User: The target is a GIY-YIG nuclease family protein from Actinomycetes, and the binder is an antibody Fv.
Target sequence: MTPRLLRLRPWLIRALIPTDHIGTYLLYNGDGDLTYVGRSDTDIRRRLIRHSIDRQAEYFTYDIHHSVTSAFDVECALFHLHAGVLSNRLHPDKPDFHQAICIFCSIPQRRSKHS
Starting heavy and light chains: VH: EVQLQQSGPELVQPGASVKISCKTSGYNFTSLGLHWVKQSHGKSLEWIGGIRNYDGKASYKQSFKDKATLTVDKSSSTAYMELNSLTSEDSAVYYCATESGNYWGQGTLVTVSA VL: DILLTQSPAILSVSPGERVSFSCRASQSVKMFLHWFQQRINGSPRLLIEYAIFPESGIPSRFSGSGSGTDFTLTINSVESEDIADYYCQQDRSSPLTFGSGTKLEIK
No design discussed here has been made or tested; structures and binding effects alike are computed predictions. Residues are numbered sequentially along each chain.

Trial 1 is light-chain M31Q/Y50L/P54W/D91E. Met31 (CDR-L1) and Tyr50 (CDR-L2) lie against the target's Ile53, and Tyr50 also meets Ile49. The backbone of Pro54 (CDR-L2) hydrogen-bonds to target Arg14. Asp91 (CDR-L3) salt-bridges target Arg46 and Arg50, and its backbone hydrogen-bonds to Arg50. Is predicted binding higher or lower?

Model: Lower, by prediction, so the starting design remains the template. The model gives no dependable placement for the four new side chains, so their contacts can't be read. Putting polar Gln31 where Met31 met an isoleucine may hurt, but nothing separates the four mutations.

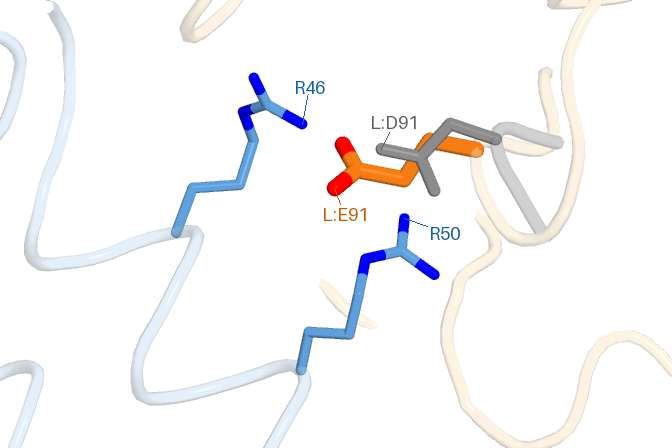
Light-chain D91E beside target Arg46 and Arg50, with the old side chain gray, the new one orange and the target's residues blue. Only one of the repeated predictions is pictured each time, with dashes for its possible hydrogen bonds; the text counts only contacts that most of the models share.

User: Trial 2 is heavy-chain Y27R/D55Y/E99R. Tyr27 (CDR-H1) hydrogen-bonds to the backbone of target Asp20 and to His21, touching both. Asp55 (CDR-H2) sits near target Asp96, negative beside negative, and also meets Phe97. Glu99 (CDR-H3) hydrogen-bonds to target Thr42 and lies against Arg46. How well does the binder recognise the target now?

Model: Recognition is predicted to improve, and all three mutations enter the template. Arg27 hydrogen-bonds to the backbone of target Thr19 and Asp20, and to His21. Tyr55 still touches Asp96, now without a charge clash, which plausibly helps. Arg99 keeps the Thr42 bond but brings positive charge near Arg46, so the contacts don't show why it would be welcome.

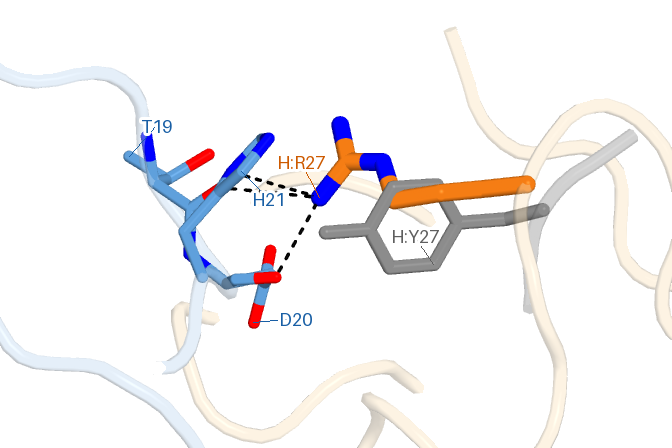
Heavy-chain Y27R beside target Thr19, Asp20 and His21.

User: Trial 3 pairs heavy-chain G33E with light-chain F53Y. Gly33 (CDR-H1) only grazes target Thr42. Phe53 (CDR-L2) lies against target Pro10 and Arg14. Would this make the binder better?

Model: Probably, yes, according to the prediction, and both mutations join the template. Glu33 rests on target Thr42 and forms a salt bridge with Arg46. Tyr53 keeps Pro10 and Arg14 and adds Trp11. Two heavy-chain hydrogen bonds to target Asp20, from Thr98 and Ser100, disappear. A negative side chain facing Arg46 is a likely benefit, though F53Y could contribute too.

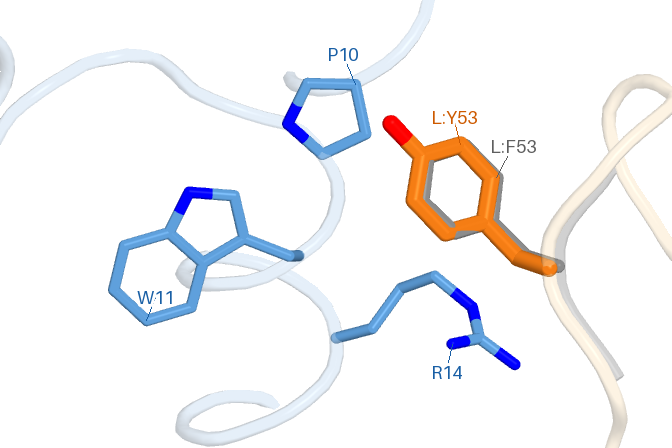
Light-chain F53Y beside target Pro10, Trp11 and Arg14.

User: Trial 4 is heavy-chain Y54H with light-chain R92D. Tyr54 (CDR-H2) lies against target Val68 and hydrogen-bonds to Thr69. Arg92 (CDR-L3) is only marginally in contact with target Arg50. Better binder, worse binder, or equivalent?

Model: Better binder, as modelled; the template takes on both. His54 keeps Val68 but loses the Thr69 bond. Asp92 forms a salt bridge with target Arg50, and its backbone hydrogen-bonds there too. Replacing positive with negative charge opposite an arginine probably helps, although the trial doesn't isolate it.

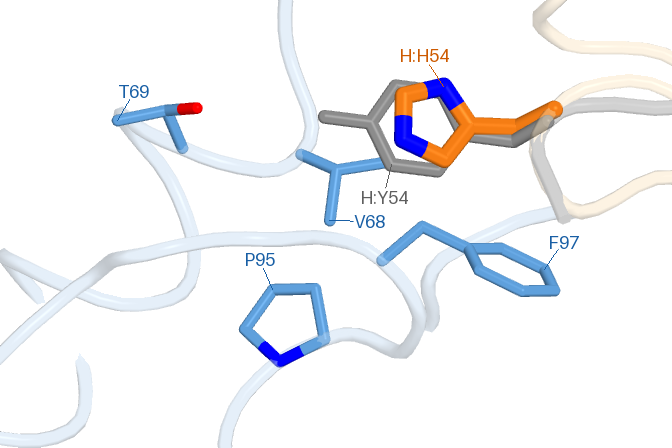
Heavy-chain Y54H beside target Val68, Thr69, Pro95 and Phe97.

User: Trial 5 is heavy-chain Y55S/R99E. Tyr55 (CDR-H2) now hydrogen-bonds to target Asp41 and lies against Asp41, Pro95 and Asp96. Arg99 (CDR-H3) rests on target Arg46 despite the matching charge. What happens to binding?

Model: It gets much weaker, by prediction, and the template stays as it was. Ser55 touches only target Asp96 and Phe97. Glu99 gains a salt bridge with Arg46 and a hydrogen bond to Thr42, but sits near Asp43. Meanwhile heavy-chain Glu33 loses its own salt bridge with Arg46, so the new acid may simply replace an existing partner.

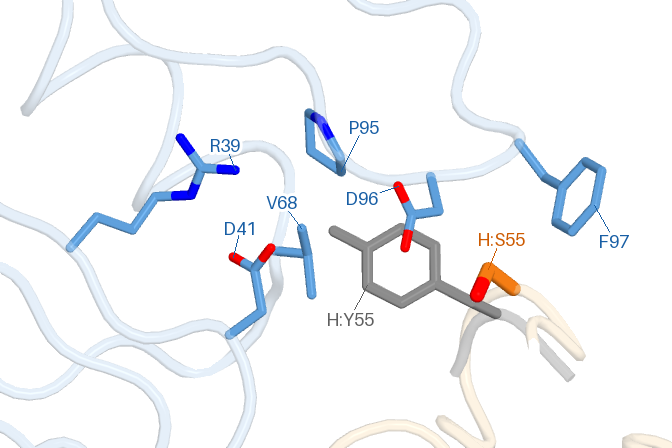
Heavy-chain Y55S beside target Arg39, Asp41, Val68, Pro95, Asp96 and Phe97.

User: Trial 6 is light-chain Y50F/D92E. Tyr50 (CDR-L2) covers target Ile49 and Ile53; Asp92 (CDR-L3) holds Arg50 through a salt bridge and a backbone hydrogen bond. Higher or lower?

Model: Lower, the prediction says, so the template is unchanged. Locally little is lost: Phe50 keeps both isoleucines and reaches target Arg46, while Glu92 keeps both links to Arg50. Those contacts don't explain the drop. Elsewhere, heavy-chain Glu33 loses its salt bridge with Arg46, which may contribute.

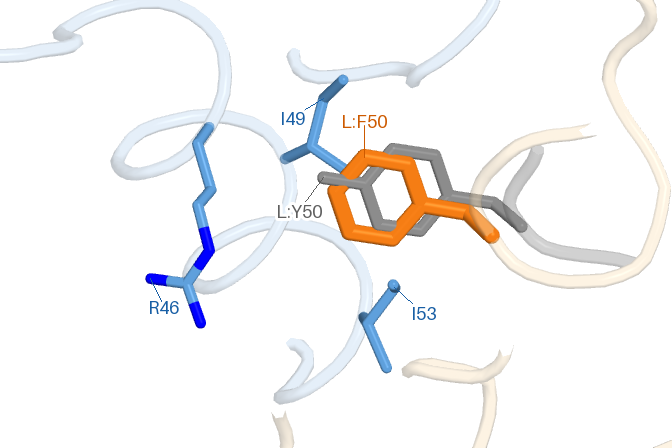
Light-chain Y50F beside target Arg46, Ile49 and Ile53.

User: Trial 7 combines heavy-chain Y55S with light-chain E55A. Heavy-chain Tyr55 has the Asp41, Pro95 and Asp96 contacts described above. Light-chain Glu55 (CDR-L2) salt-bridges target Arg14. What is the effect on recognition?

Model: Recognition is predicted to look essentially the same, and the template is kept. Ser55 touches only target Asp96, and Ala55 is left with a trace of contact with Arg14. In compensation, perhaps, heavy-chain Arg52 salt-bridges Asp96, and the side chain of heavy-chain Ser31 hydrogen-bonds to the backbone of Asp20.

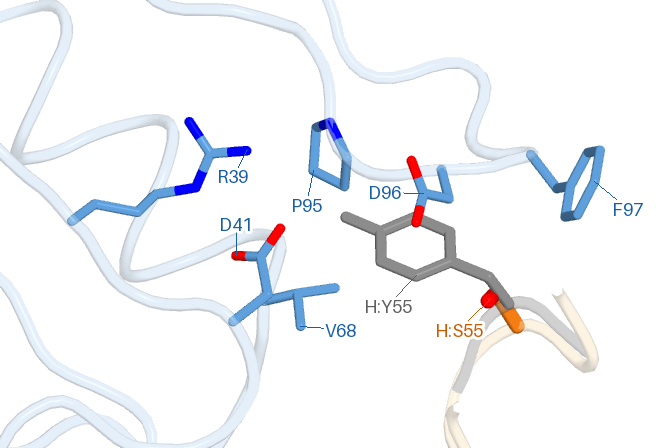
Heavy-chain Y55S, here paired with light-chain E55A, beside target Arg39, Asp41, Val68, Pro95, Asp96 and Phe97.

User: Trial 8 is heavy-chain R52V with light-chain Y53Q. Arg52 (CDR-H2) lies against target Thr42, and Tyr53 (CDR-L2) against Pro10, Trp11 and Arg14. Would that make the binder better?

Model: Probably not; it looks worse in the predictions, and the template stands. Val52 still meets Thr42. Gln53 keeps Trp11 and Arg14, with a new hydrogen bond to Arg14, but loses Pro10. Giving up an aromatic ring beside Pro10 and Trp11 may cost more than that bond returns, though R52V could share the blame.

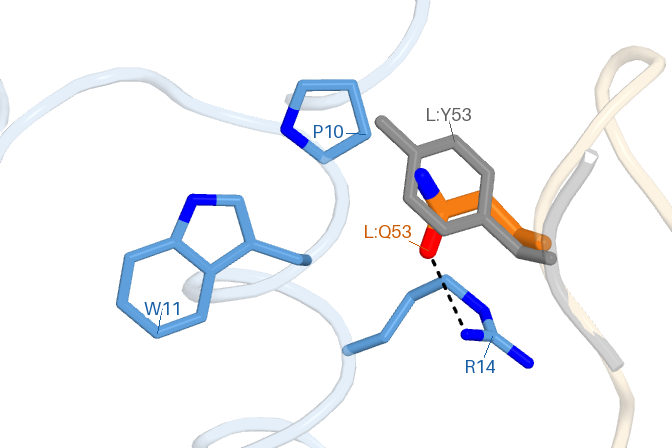
Light-chain Y53Q beside target Pro10, Trp11 and Arg14.

User: Trial 9 is heavy-chain E33Y/Y55R/Y103H with light-chain M31W. Glu33 (CDR-H1) rests on target Thr42 and salt-bridges Arg46. Tyr55 has its usual contacts, Tyr103 (CDR-H3) is just within reach of Asp20, and Met31 (CDR-L1) lies on Ile53. How do you evaluate it?

Model: Much worse binder, by prediction; the template doesn't change. Tyr33 keeps Thr42 but cannot replace the salt bridge with Arg46, a likely part of the loss. Arg55 has only faint contact with target Pro95 and Phe97. His103 is as peripheral as Tyr103 was, and Trp31 still covers Ile53. The four effects can't be separated.

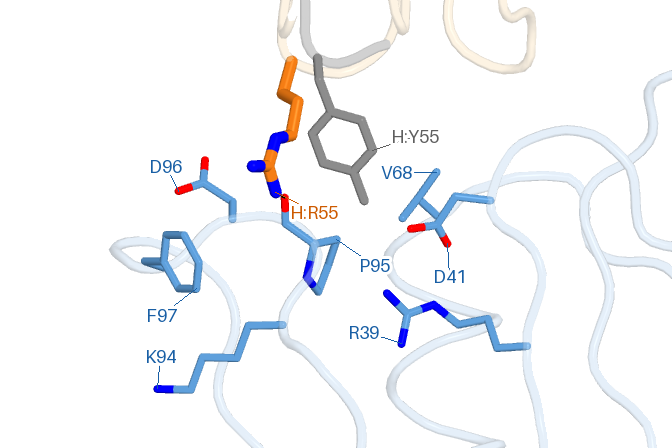
Heavy-chain Y55R beside target Arg39, Asp41, Val68, Lys94, Pro95, Asp96 and Phe97.

User: Trial 10 is heavy-chain T30N/R52K/N102D with light-chain V29I. Thr30 (CDR-H1) and Val29 (CDR-L1) have no lasting target contact. Arg52 lies on target Thr42, and Asn102 (CDR-H3) is at the edge of contact with Thr19. What happens to binding?

Model: It improves, as predicted, and all four mutations go into the template. Lys52 keeps Thr42, while Asn30 and Ile29 still touch nothing steadily. Asp102 hydrogen-bonds to target Thr19, a possible gain, though it sits near like-charged Asp20. Heavy-chain Ser31 now hydrogen-bonds to Asp20's backbone, while Ser100 loses its contacts with Thr19 and Asp20. The contacts only partly explain the result.

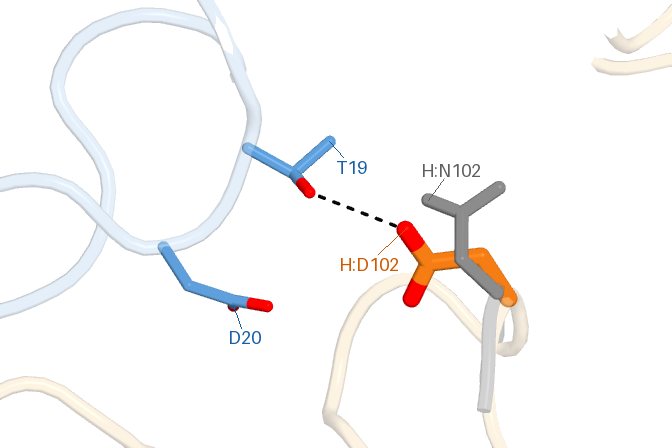
Heavy-chain N102D beside target Thr19 and Asp20.

User: Trial 11 is heavy-chain N30D/Y55S/R99E with light-chain M31L. Asn30 has no steady contact, Tyr55 meets target Asp41, Pro95 and Asp96, Arg99 lies on Arg46, and Met31 lies on Ile53. Higher or lower?

Model: Far lower, on the prediction, and the template remains. Asp30 still contacts nothing, Ser55 keeps only target Asp96, and Leu31 keeps Ile53. Glu99 bonds to Thr42 and Arg46, yet lies near Asp20 and Asp43, and Glu33 again loses Arg46. As in trial 5, crowding acids here looks unhelpful, though Y55S is present both times.

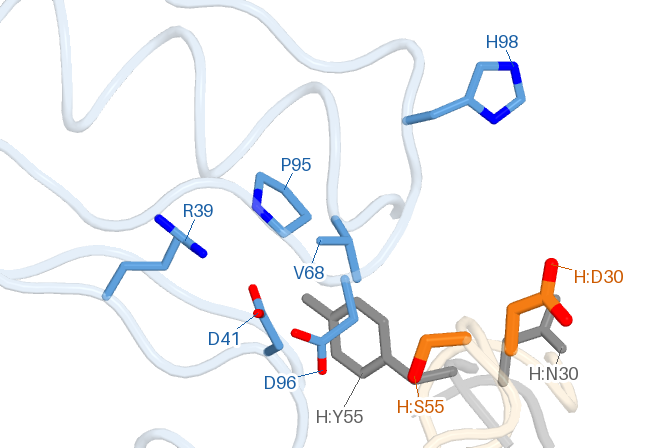
Heavy-chain Y55S and N30D beside target Arg39, Asp41, Val68, Pro95, Asp96 and His98.

User: Trial 12 is heavy-chain S31T/R99S. The side chain of Ser31 (CDR-H1) hydrogen-bonds to the backbone of target Asp20 and touches Ile22; Arg99 lies against Arg46. Does recognition change?

Model: Recognition suffers in the prediction, so the template holds. Thr31 keeps Ile22 but not the hydrogen bond. Ser99 is only loosely near target Asp20, Asp43 and Arg46, probably because it is too short to replace arginine's reach. Either mutation could be responsible.

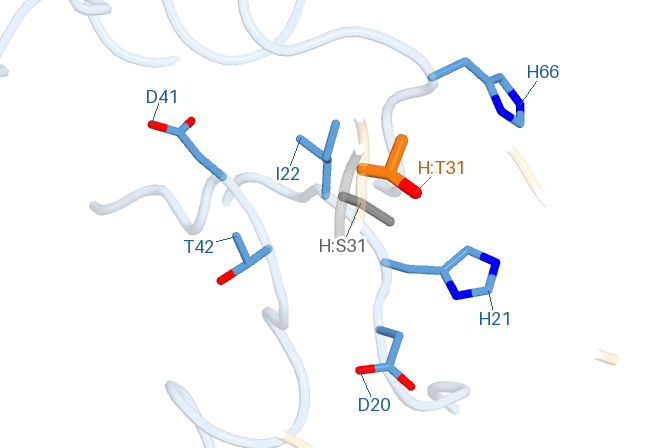
Heavy-chain S31T beside target Asp20, His21, Ile22, Asp41, Thr42 and His66.

User: Trial 13 is heavy-chain S31V with light-chain E55D/D91L/D92S. Ser31 has the contacts just given. Glu55 salt-bridges target Arg14, the backbone of Asp91 hydrogen-bonds to Arg50, and Asp92 holds Arg50 by salt bridge and backbone. Would this be better?

Model: Probably not; it is predicted to be worse, and the template stays. Val31 touches target Asp20 and Ile22 without the hydrogen bond. Asp55 hardly reaches Arg14. Leu91 and Ser92 keep their backbone bonds to Arg50, but the salt bridge is gone. Less negative charge facing the target's arginines is a plausible cause.

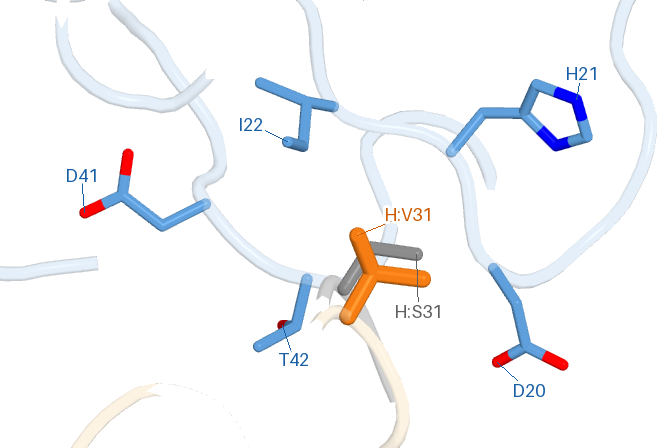
Heavy-chain S31V beside target Asp20, His21, Ile22, Asp41 and Thr42.

User: Trial 14 is heavy-chain L32K/T98S/Y103P with light-chain D92L. Leu32 (CDR-H1) rests on target Asp20, Thr98 (CDR-H3) skims it, Tyr103 has no steady contact, and Asp92 holds Arg50. Better, worse or equivalent?

Model: Worse binder, the prediction suggests, with no change to the template. Lys32 does gain a salt bridge with target Asp20, but Ser98 and Pro103 contact nothing steadily. Leu92 keeps neither link to Arg50; an uncharged side chain cannot pair with that arginine, which may outweigh the gain at Asp20.

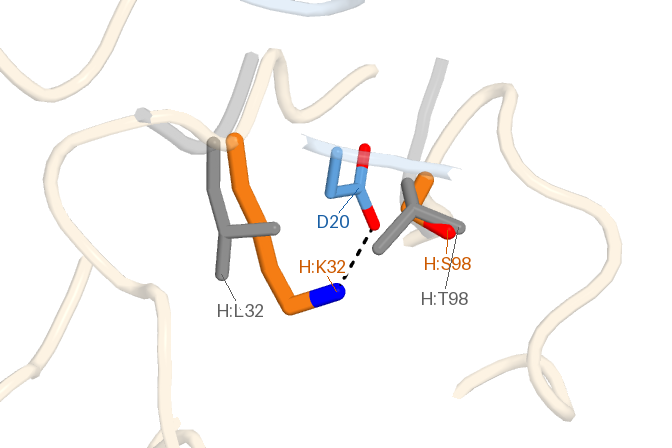
Heavy-chain L32K and T98S beside target Asp20.

User: Trial 15 is heavy-chain R27Y/Y55S with light-chain E55V/D92K. Arg27 (CDR-H1) now has slight contact with target His21. Tyr55 meets Asp41, Pro95 and Asp96, Glu55 pairs with Arg14, and Asp92 with Arg50. What happens to binding?

Model: Binding gets weaker, by prediction, and the template is retained. Tyr27 regains hydrogen bonds to the backbone of target Asp20 and to His21. Ser55 keeps only Asp96, and Val55 has little hold on Arg14. Lys92 keeps the backbone bond to Arg50 but sets positive charge against positive, a likely penalty.

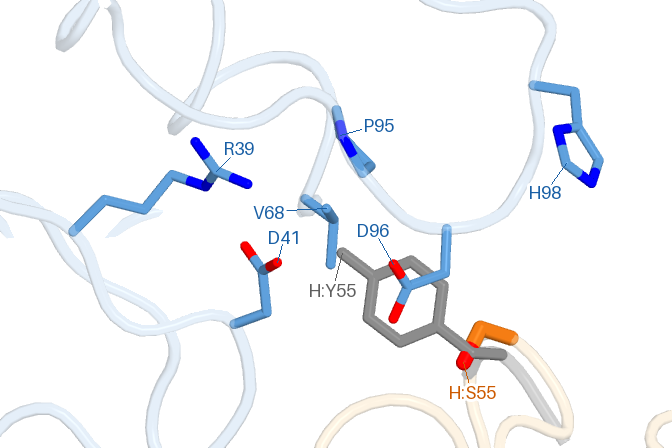
Heavy-chain Y55S, here with R27Y, beside target Arg39, Asp41, Val68, Pro95, Asp96 and His98.

User: Trial 16 is heavy-chain S31D with light-chain F32Y. Ser31 hydrogen-bonds to the backbone of target Asp20 and touches Ile22. Phe32 (CDR-L1) lies against Arg50 and Ile53. Higher or lower?

Model: Lower, as computed, so the template is not replaced. Tyr32 keeps its contacts and adds hydrogen bonds to the backbone of target Arg50 and to Asp54. Asp31 keeps Ile22 but loses the Asp20 bond, perhaps because it brings negative charge towards an aspartate. Light-chain Asp92 also loses its salt bridge with Arg50.

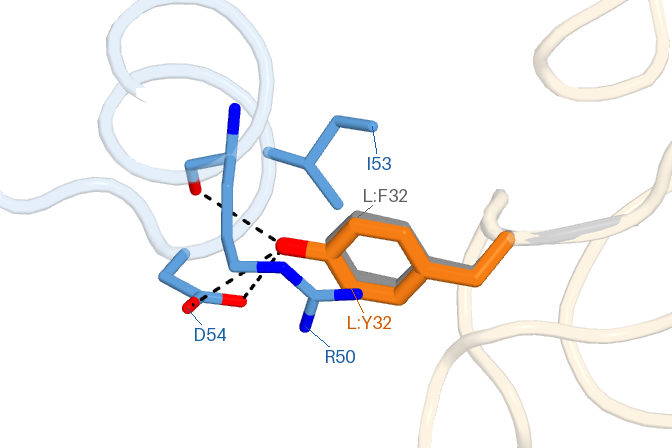
Light-chain F32Y beside target Arg50, Ile53 and Asp54.

User: Which design is best overall, and what does this target want from a binder?

Model: The best is the template set in trial 10, predicted to bind far better than the start. It carries heavy-chain Y27R/T30N/G33E/R52K/Y54H/D55Y/E99R/N102D and light-chain V29I/F53Y/R92D.
Final heavy and light chains: VH: EVQLQQSGPELVQPGASVKISCKTSGRNFNSLELHWVKQSHGKSLEWIGGIKNHYGKASYKQSFKDKATLTVDKSSSTAYMELNSLTSEDSAVYYCATRSGDYWGQGTLVTVSA VL: DILLTQSPAILSVSPGERVSFSCRASQSIKMFLHWFQQRINGSPRLLIEYAIYPESGIPSRFSGSGSGTDFTLTINSVESEDIADYYCQQDDSSPLTFGSGTKLEIK

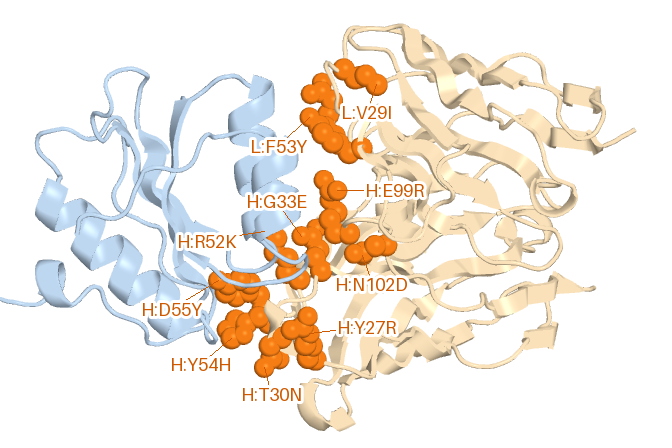
The whole final complex, with the target pale blue, the binder pale orange and the side chains that differ from the start as orange spheres.

The predictions favor acids facing the target's arginines: heavy-chain Glu33 for Arg46 and light-chain Asp92 for Arg50. Every trial that replaces either is worse, including the one with Glu92, though always alongside other mutations. Light-chain Glu55 pairs with Arg14 but seems less critical, since E55A appears in the trial that comes out even.

They also favor light-chain Met31, Phe32 and Tyr50 over the target's Ile49 and Ile53, and an aromatic Tyr53 beside Pro10 and Trp11. Heavy-chain Ser31 is best left small and polar: Thr, Val and Asp all lose its hydrogen bond to Asp20, in trials that come out worse.

Heavy-chain Arg99 is worth keeping, although its closeness to Arg46 leaves the reason unclear; Glu and Ser there both accompany losses. Tyr55 is preferred over Arg, while Ser is tolerated in one trial.

What to avoid, on these predictions, is positive charge facing Arg50 and extra acid near Asp20, Asp43 or Asp96. Asp102 is a reminder that this is a tendency, not a rule. A new salt bridge is no guarantee either, as Glu99 and Lys32 show.